A nanobody against the sporulation regulator SpoIIID

A glutamate sits on a helix near the start of SpoIIID, an acidic side chain with tyrosines and phenylalanines for neighbours. It lies within the site we are considering on this bacterial transcriptional regulator, and our binder is a nanobody of 126 residues. Every structure and every effect on binding here is a computed estimate, and none has been measured.

The target is: MQDYIEQRVVEIGKYILATRATVRQVARFFGVSKSTVHKDVTDRLPRINQKMAKEVKKVLEHNKAERHLRGGEATRQKFLRLRQKST

The starting nanobody is: QVQLVESGGGLVQAGGSLRLSCAASGRTSILYAIGWFRQAQGKEREFVATITVIIGMKYYTNSVKGRFTISRDDATNTVYLQMNSLKPEDTAIYYCAARRPGRYSPANDQEGYDYWGQGTQVTVSS

Predicted starting complex, target first:
């Protein structure tokens, strides 16, 4: 693994831990693709620092679960509004 | 955009210490990293140290590890380079440089730094 890729992978990992950024936010901030971010944290980071990789995975899973919950809440709120309109 | 102003350079005897400061002003919220490069007479400019703004990761060139310490004061947007155990080989113009996010490059790649100060002279006499 080339030195600059290792630096990027560790920087991305630490950035996620410090900011709880989503993959999209990380990709925009670092100027890399979302697939690059995903590969960095799922494939490359465990080879460099397995403990950090596990902590990053927890953050990303929490972000995904929270986005799903918010999407489910938005859908539920829309459904509740529709029920309120029916008499 | 961003202005960088170095201070703290001067003349010091070998074995001595100096503390360089880099005050960043303007739209500093767009910065990813702030660091130091140096250029000795007749040589190419070389990486010394950098610190990332959000996560505080620090990178040093090998010749200064253990002697130089980079730090940042978030409240004042000022980066410091504490230089201890100075050697005549450390004599150079020291430049502060800053990097924006949005295009990754290695910490030591001077082409990845978007803003540059005017430099401060450090002279280490034997």
């Amino acid at each position: 693994m080339q030195d600059y890729i290792e630096q990027r992978v560790v920087e991305i990992g630490k950035y996620i831990l410090a900011t709880r950024a989503t993959v999209r936010q990380v990709a925009r901030f670092f100027g890399v693709s979302k697939s690059t971010v995903h590969k960095d944290v799922t494939d490359r980071l465990p080879r460099i620092n397995q403990k950090m990789a596990k902590e990053v995975k927890k953050v990303l899973e929490h972000n995904k679960a929270e986005r799903h919950l918010r999407g489910g809440e938005a859908t539920r709120q829309k459904f509740l509004r529709l029920r309120q309109k029916s008499t | 955009q961003v202005q960088l102003v170095e201070s703290g350079g001067g003349l010091v005897q070998a074995g001595g210490s100096l503390r360089l400061s880099c005050a960043a002003s303007g739209r500093t919220s767009i910065l990813y990293a702030i660091g130091w490069f140096r250029q000795a007479q007749g040589k190419e400019r070389e990486f010394v140290a950098t610190i990332t703004v959000i996560i505080g990761m620090k990178y040093y060139t090998n010749s200064v590890k253990g002697r130089f310490t980079i730090s940042r004061d978030d409240a004042t947007n000022t980066v410091y380079l504490q230089m201890n155990s100075l050697k005549p080989e450390d004599t150079a113009i020291y430049y502060c440089a800053a990097r924006r996010p949005g295009r990754y490059s290695p910490a030591n790649d001077q082409e990845g730094y978007d803003y540059w100060g005017q430099g401060t002279q450090v002279t280490v006499s034997s």

Numbering runs sequentially along each chain, without an antibody scheme. Our glutamate is the target's E11, on a helix with Y4, Q7, R8, V10, K14 and Y15. The target's F29 and F30 lie on another helix, followed by G31 in a loop.

At the outset, the binder's Y32 in CDR1, Y59 in CDR2 and Y104 in CDR3 all hydrogen-bond to E11. Its I54, I55 and M57 in CDR2 cover the target's V10, E11, K14, Y15 and F29, while P101, G102 and P106 in CDR3 reach F29 and Y4. Mutations are always in the binder, and each variant is built on and compared with the working design, the best so far.

1. We first examine Y59N with P101M, and the predicted result is a large loss of binding. The binder's Y59 lay against the target's Q7 and E11 and hydrogen-bonded to E11, while P101 rested on F29. The variant has no reliable docked position, so we cannot read new contacts. Asparagine may be too short to stand in for tyrosine, but either mutation could be responsible.

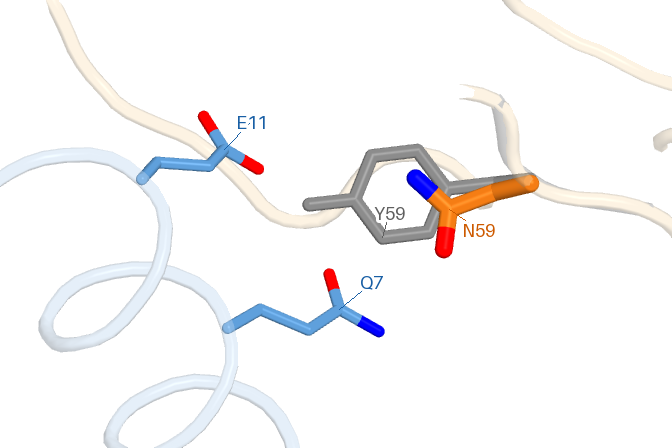
Y59N near the target's Q7 and E11, with the variant laid onto the earlier pose; in all close-ups the old side chain is gray, the new one orange and the target blue. Dashes in these pictures mark polar contacts in a single prediction; the discussion ignores those that don't recur across predictions.

2. I54R, I55H and Y104V leave the nanobody a far weaker binder in the prediction. The isoleucines covered the target's Y15, F29, E11 and K14. The binder's Y104 packed against R8, E11 and F30 and hydrogen-bonded to E11 and to the backbones of R8 and F30. Again no trustworthy complex emerges, plausibly because greasy packing and an anchoring ring go at once.

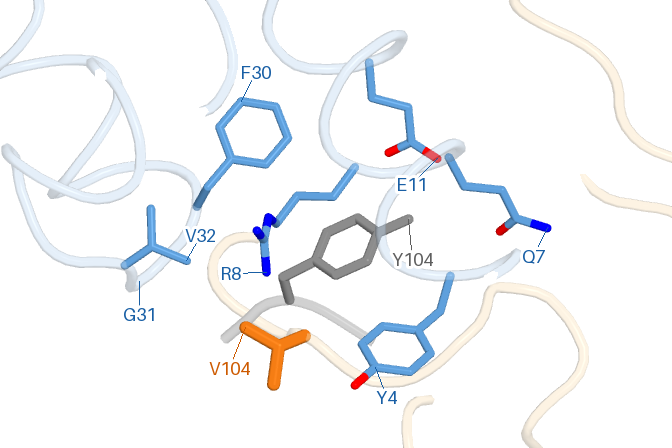
Y104V laid onto the earlier pose, near the target's Y4, R8, E11 and F30.

3. With T52R, K58L and P106L, computed affinity is higher than the working design's. In CDR2, T52 only grazed the target's E11, whereas R52 lies against it and forms a salt bridge. L106 keeps the proline's contact with Y4 and adds Q7, and position 58 has no stable contact either way. The binder's Y104 also gains hydrogen bonds to Y4 and Q7, while Y59 stops packing on E11. Charge pairing is an appealing explanation, though it is not isolated here. All three mutations enter the working design.

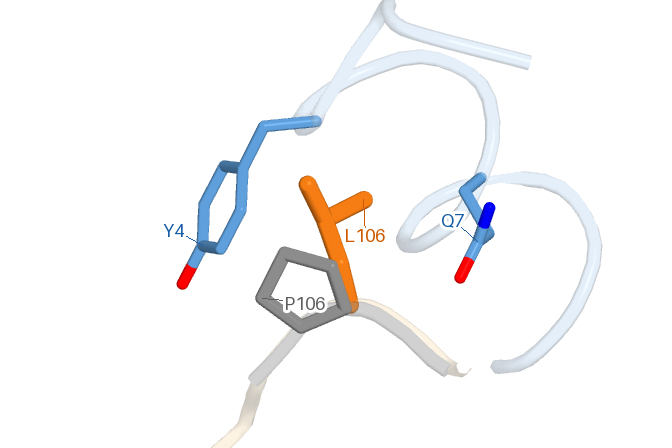
P106L beside the target's Y4 and Q7, with the old binder laid onto the new pose.

4. For P101R with L106P, the predicted result is parity. Arginine rests on the target's F29 as proline did. The restored P106 keeps Y4 but gives up Q7, and the binder's Y104 loses its backbone hydrogen bond to Y4. Unless the mutations offset each other, this suggests that leucine was not the main source of the previous gain. The working design stays as it is.

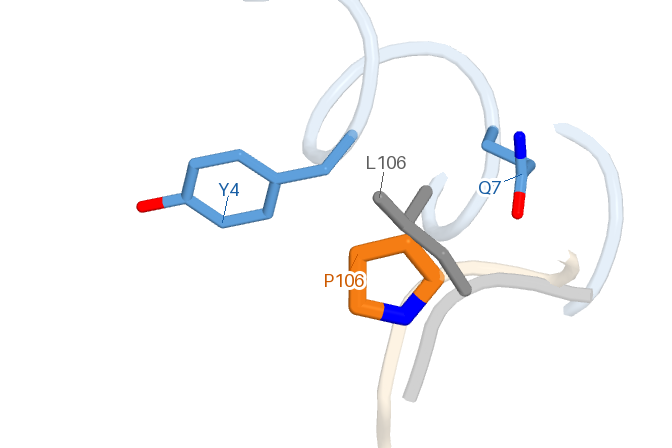
L106P beside the target's Y4 and Q7.

5. I55H and G56Y make a much weaker predicted binder. H55 still touches the target's E11, K14 and Y15, as isoleucine did, and even adds a hydrogen bond to E11. Position 56 has no lasting contact before or after. These contacts do not explain the loss. Histidine may suit a packed position poorly, or the CDR2 turn may need glycine's flexibility.

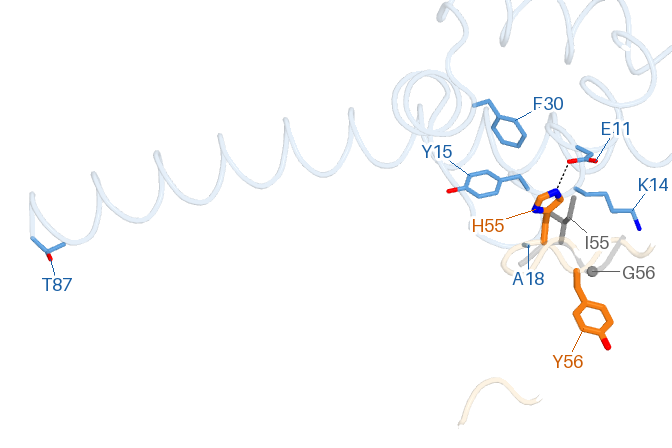
I55H and G56Y, with the target's E11, K14, Y15 and A18.

6. For Y32R with Y59S, modelled affinity is far lower. The binder's Y32 hydrogen-bonded to E11 and lay on both F29 and F30; arginine keeps only F29, adding a bond to its backbone. S59 loses the tyrosine's hold on Q7 and E11. The binder's M57 also slips off V10 and K14, and P101 off F29, so removing these tyrosines appears to loosen the wider interface.

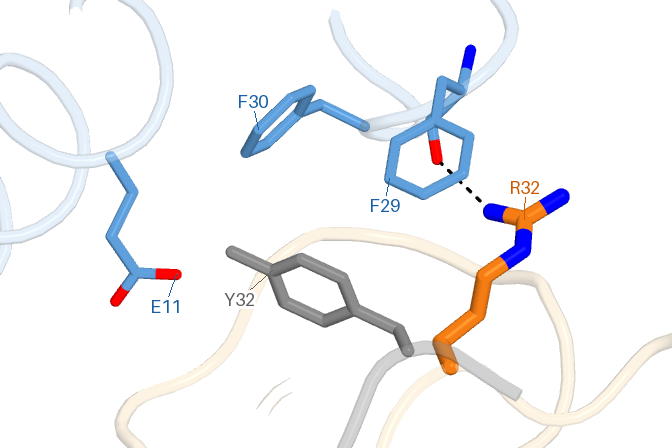
Y32R with the target's E11, F29 and F30.

7. Next we examine R52T, V53W and L106P, and the prediction is a large loss. Threonine gives up the salt bridge to the target's E11, P106 lets go of Q7, and the binder's Y104 loses its hydrogen bonds to Y4 and Q7. Position 53 makes no stable contact with either side chain. Since L106P was tolerated in variant 4, suspicion falls on the missing arginine or on tryptophan's bulk within CDR2.

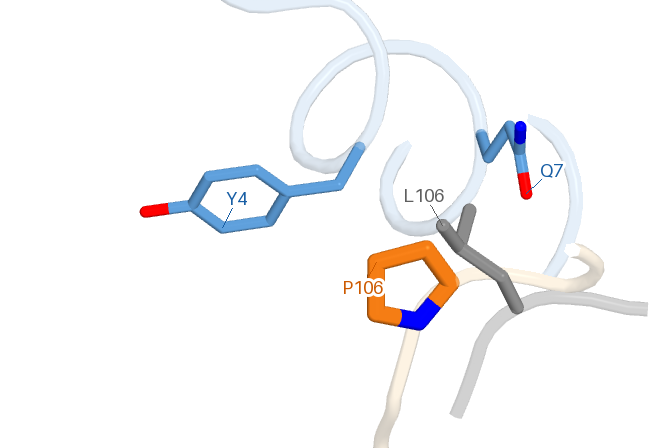
L106P and the target's Y4 and Q7.

8. G56K, Y59W and R103Y leave a far poorer binder, by prediction. G56 had no stable contact, Y59 touched the target's Q7 and bonded to E11, and R103 in CDR3 only brushed F29, F30 and G31. The variant cannot be placed with confidence. Tryptophan is aromatic but lacks tyrosine's hydroxyl, which may matter, although the other mutations cloud that reading.

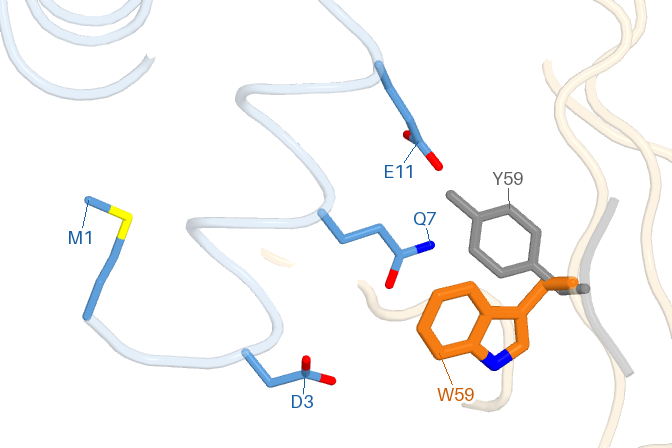
Y59W near the target's M1, D3, Q7 and E11.

9. With Y32F, Y59G and A107L, expected affinity is much lower. Phenylalanine keeps a ring for the target's F29 and F30 but has no hydroxyl for E11, and glycine removes the side chain at 59 altogether. Leucine adds bulk in CDR3, where A107 made a backbone hydrogen bond with Q7. No dependable complex is obtained, so the lost bonds to E11 are only a likely cause.

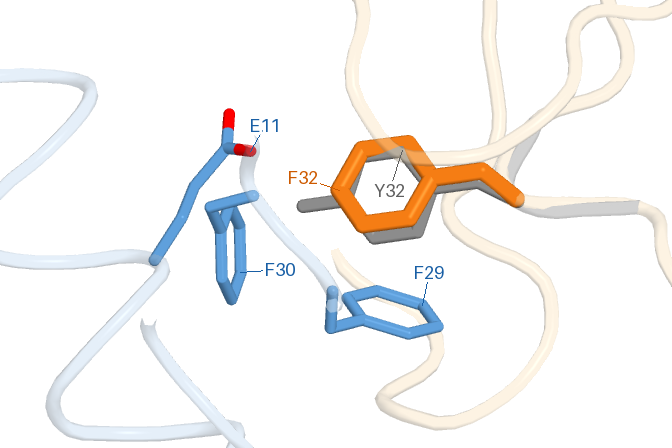
Y32F laid onto the earlier pose, near the target's E11, F29 and F30.

10. Turning to I30S with R99Q, we find a predicted gain in binding. Neither position, 30 in CDR1 or 99 in CDR3, holds a contact with the target before or after, so contacts offer no explanation. Shedding a hydrophobic side chain and a positive charge might help the loops settle, but that is conjecture. Both mutations join the working design.

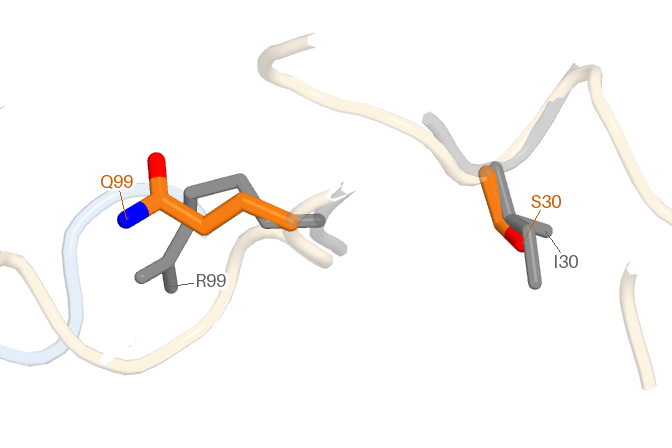
I30S and R99Q, with no target residue close enough to be drawn.

11. P101R and D109N leave an equally good binder in the model. R101 takes over the proline's contact with the target's F29, and position 109 in CDR3 has no stable contact as either residue. Arginine's long aliphatic stem can plausibly lie on a ring much as proline does. Neither mutation is kept.

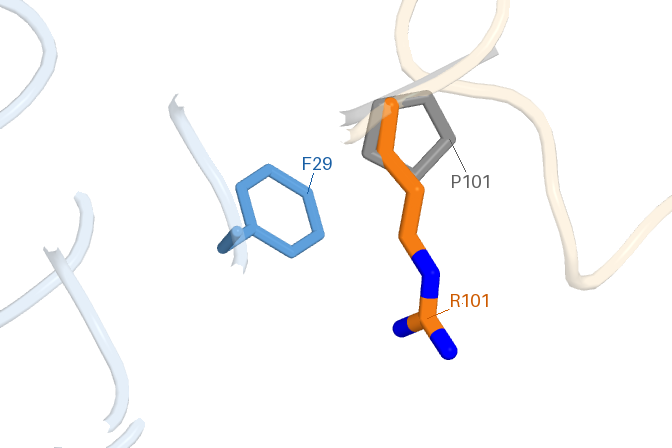
P101R against the target's F29.

12. For A33G with Q110A, computed affinity is similar to the working design's. Both mutations trim side chains, in CDR1 and CDR3 respectively, and neither position engages the target before or after. There seems to be little here to lose, and the working design is unchanged.

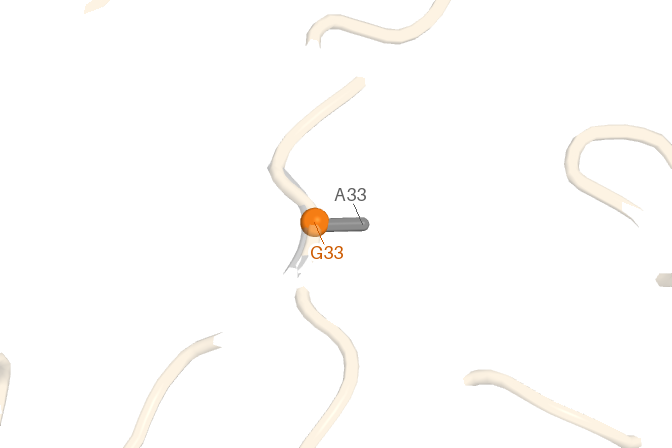
A33G, with no target residue near enough to be drawn.

13. We now examine R52Y, I55H and R103E, and the predicted outcome is a steep loss. Tyrosine cannot make the salt bridge that R52 made with the target's E11. Histidine replaces the isoleucine covering E11, K14 and Y15, and a negative charge arrives at the fringe near F29, F30 and G31. There is no credible docked structure to inspect. I55H has now appeared in three heavy losses, though never alone.

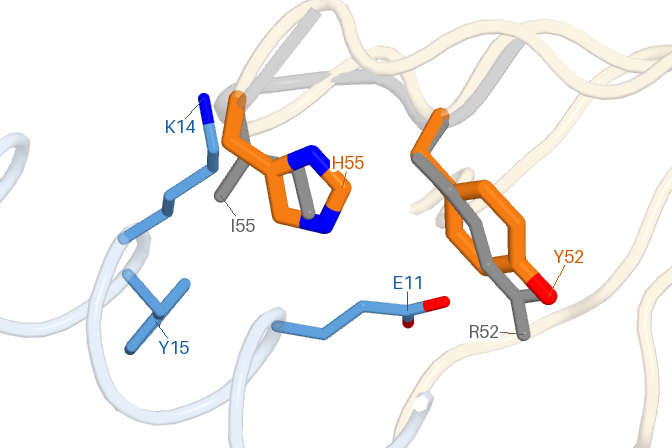
I55H and R52Y laid onto the earlier pose, near the target's E11, K14 and Y15.

14. A33G and P101R give a binder predicted to be about as good as the working design. Position 33 stays out of contact, and arginine again replaces proline on the target's F29. With variants 4, 11 and 12, this suggests that both mutations are tolerated without offering anything. We carry neither forward.

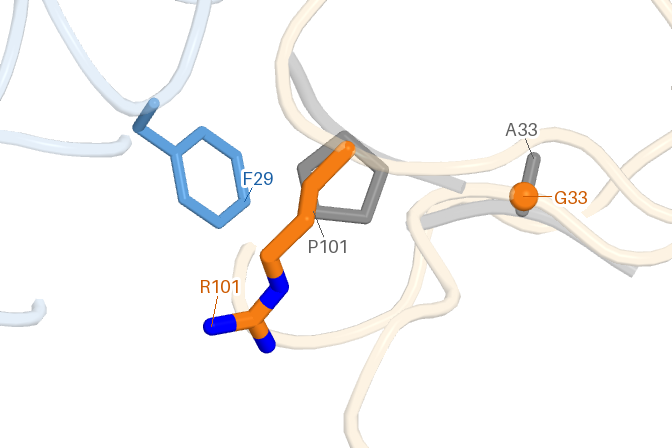
P101R and A33G, with the target's F29.

15. With Y32E and Y104H, predicted affinity falls far below the working design's. Both tyrosines hydrogen-bonded to the target's E11 and packed on F30, with Y32 also covering F29 and Y104 covering Y4 and R8. The variant finds no convincing placement. Glutamate would probably repel E11, and the shorter histidine may fail to span the space that Y104 fills.

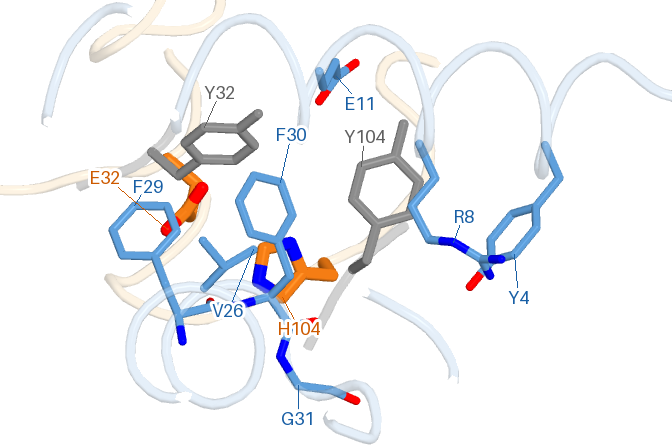
Y104H and Y32E laid onto the earlier pose, near the target's Y4, R8, E11, F29 and F30.

16. For Y32K, Y104W and L106A, the computed result is a loss, though a more moderate one. K32 keeps only the target's F29, and A106 hardly reaches Y4 and Q7. W104 preserves the tyrosine's packing and backbone bond to F30, and adds Q7, to which the binder's R52 now hydrogen-bonds. However, the bonds from 32 and 104 to E11 are gone, as is the one to the R8 backbone. A large ring at 104 may cushion the loss. The mutations are set aside.

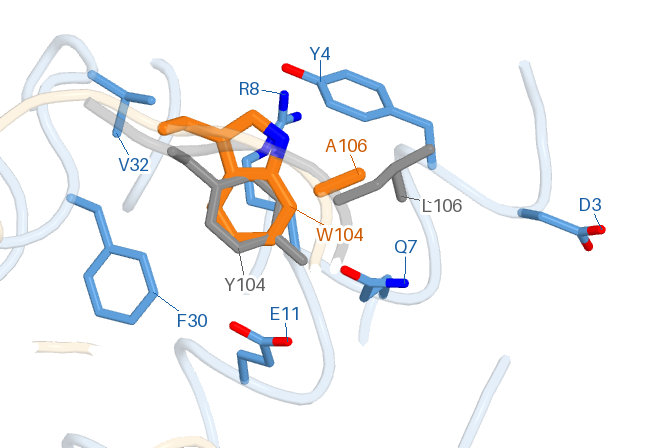
Y104W and L106A, with the target's Y4, Q7, R8, E11 and F30.

17. Y32R and Y104V leave a much weaker binder in the prediction. This time R32 forms a salt bridge with the target's E11 and keeps both F29 and F30, and the binder's R52 gains a hydrogen bond to Q7. Yet valine touches only Y4 and G31, abandoning R8, E11 and F30. Extra charge pairing apparently cannot make up for the missing ring.

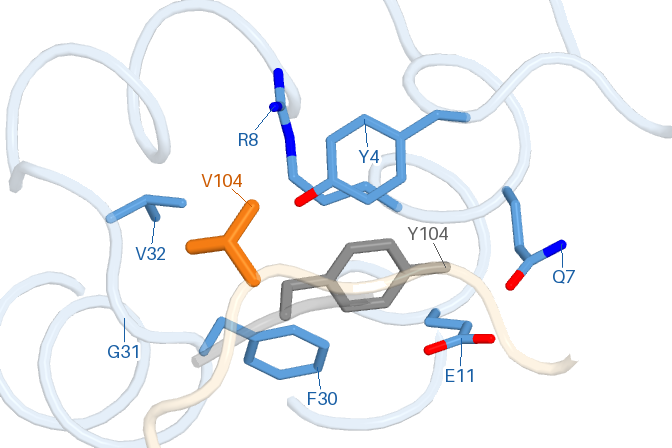
Y104V with the target's Y4, R8, E11, F30 and G31.

The best design overall is variant 10, which carries I30S, T52R, K58L, R99Q and P106L. It is predicted to bind far better than the starting nanobody, with a confidently modelled interface.

Its sequence is: QVQLVESGGGLVQAGGSLRLSCAASGRTSSLYAIGWFRQAQGKEREFVATIRVIIGMLYYTNSVKGRFTISRDDATNTVYLQMNSLKPEDTAIYYCAAQRPGRYSLANDQEGYDYWGQGTQVTVSS

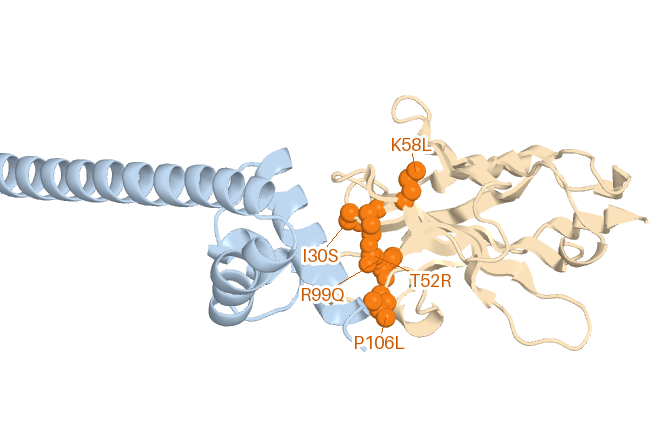
The whole final complex, with the target pale blue, the binder pale orange and the side chains that differ from the start as orange spheres.

So what does this target want? The predictions favor surrounding its E11 with partners: tyrosines at binder positions 32, 59 and 104, which combine hydrogen bonding with ring packing, and arginine at 52 for a salt bridge. Around that centre they favor hydrophobic I54, I55 and M57 over the target's V10, K14, Y15 and F29, and backbone hydrogen bonds from G102 and Y104 to F29 and F30.

The edges look more forgiving, with proline or arginine serving at binder position 101 and leucine or proline at 106. Serine at 30 and glutamine at 99 are favored as a pair, for reasons the contacts do not reveal.

The predictions argue against replacing any of the three tyrosines, even with a positive residue, and against giving up R52. They also caution against histidine at 55 and bulk at 53 or 56. Each of these warnings comes from mutations made in combination, so it is firmest where it recurs, at the tyrosines around the target's E11.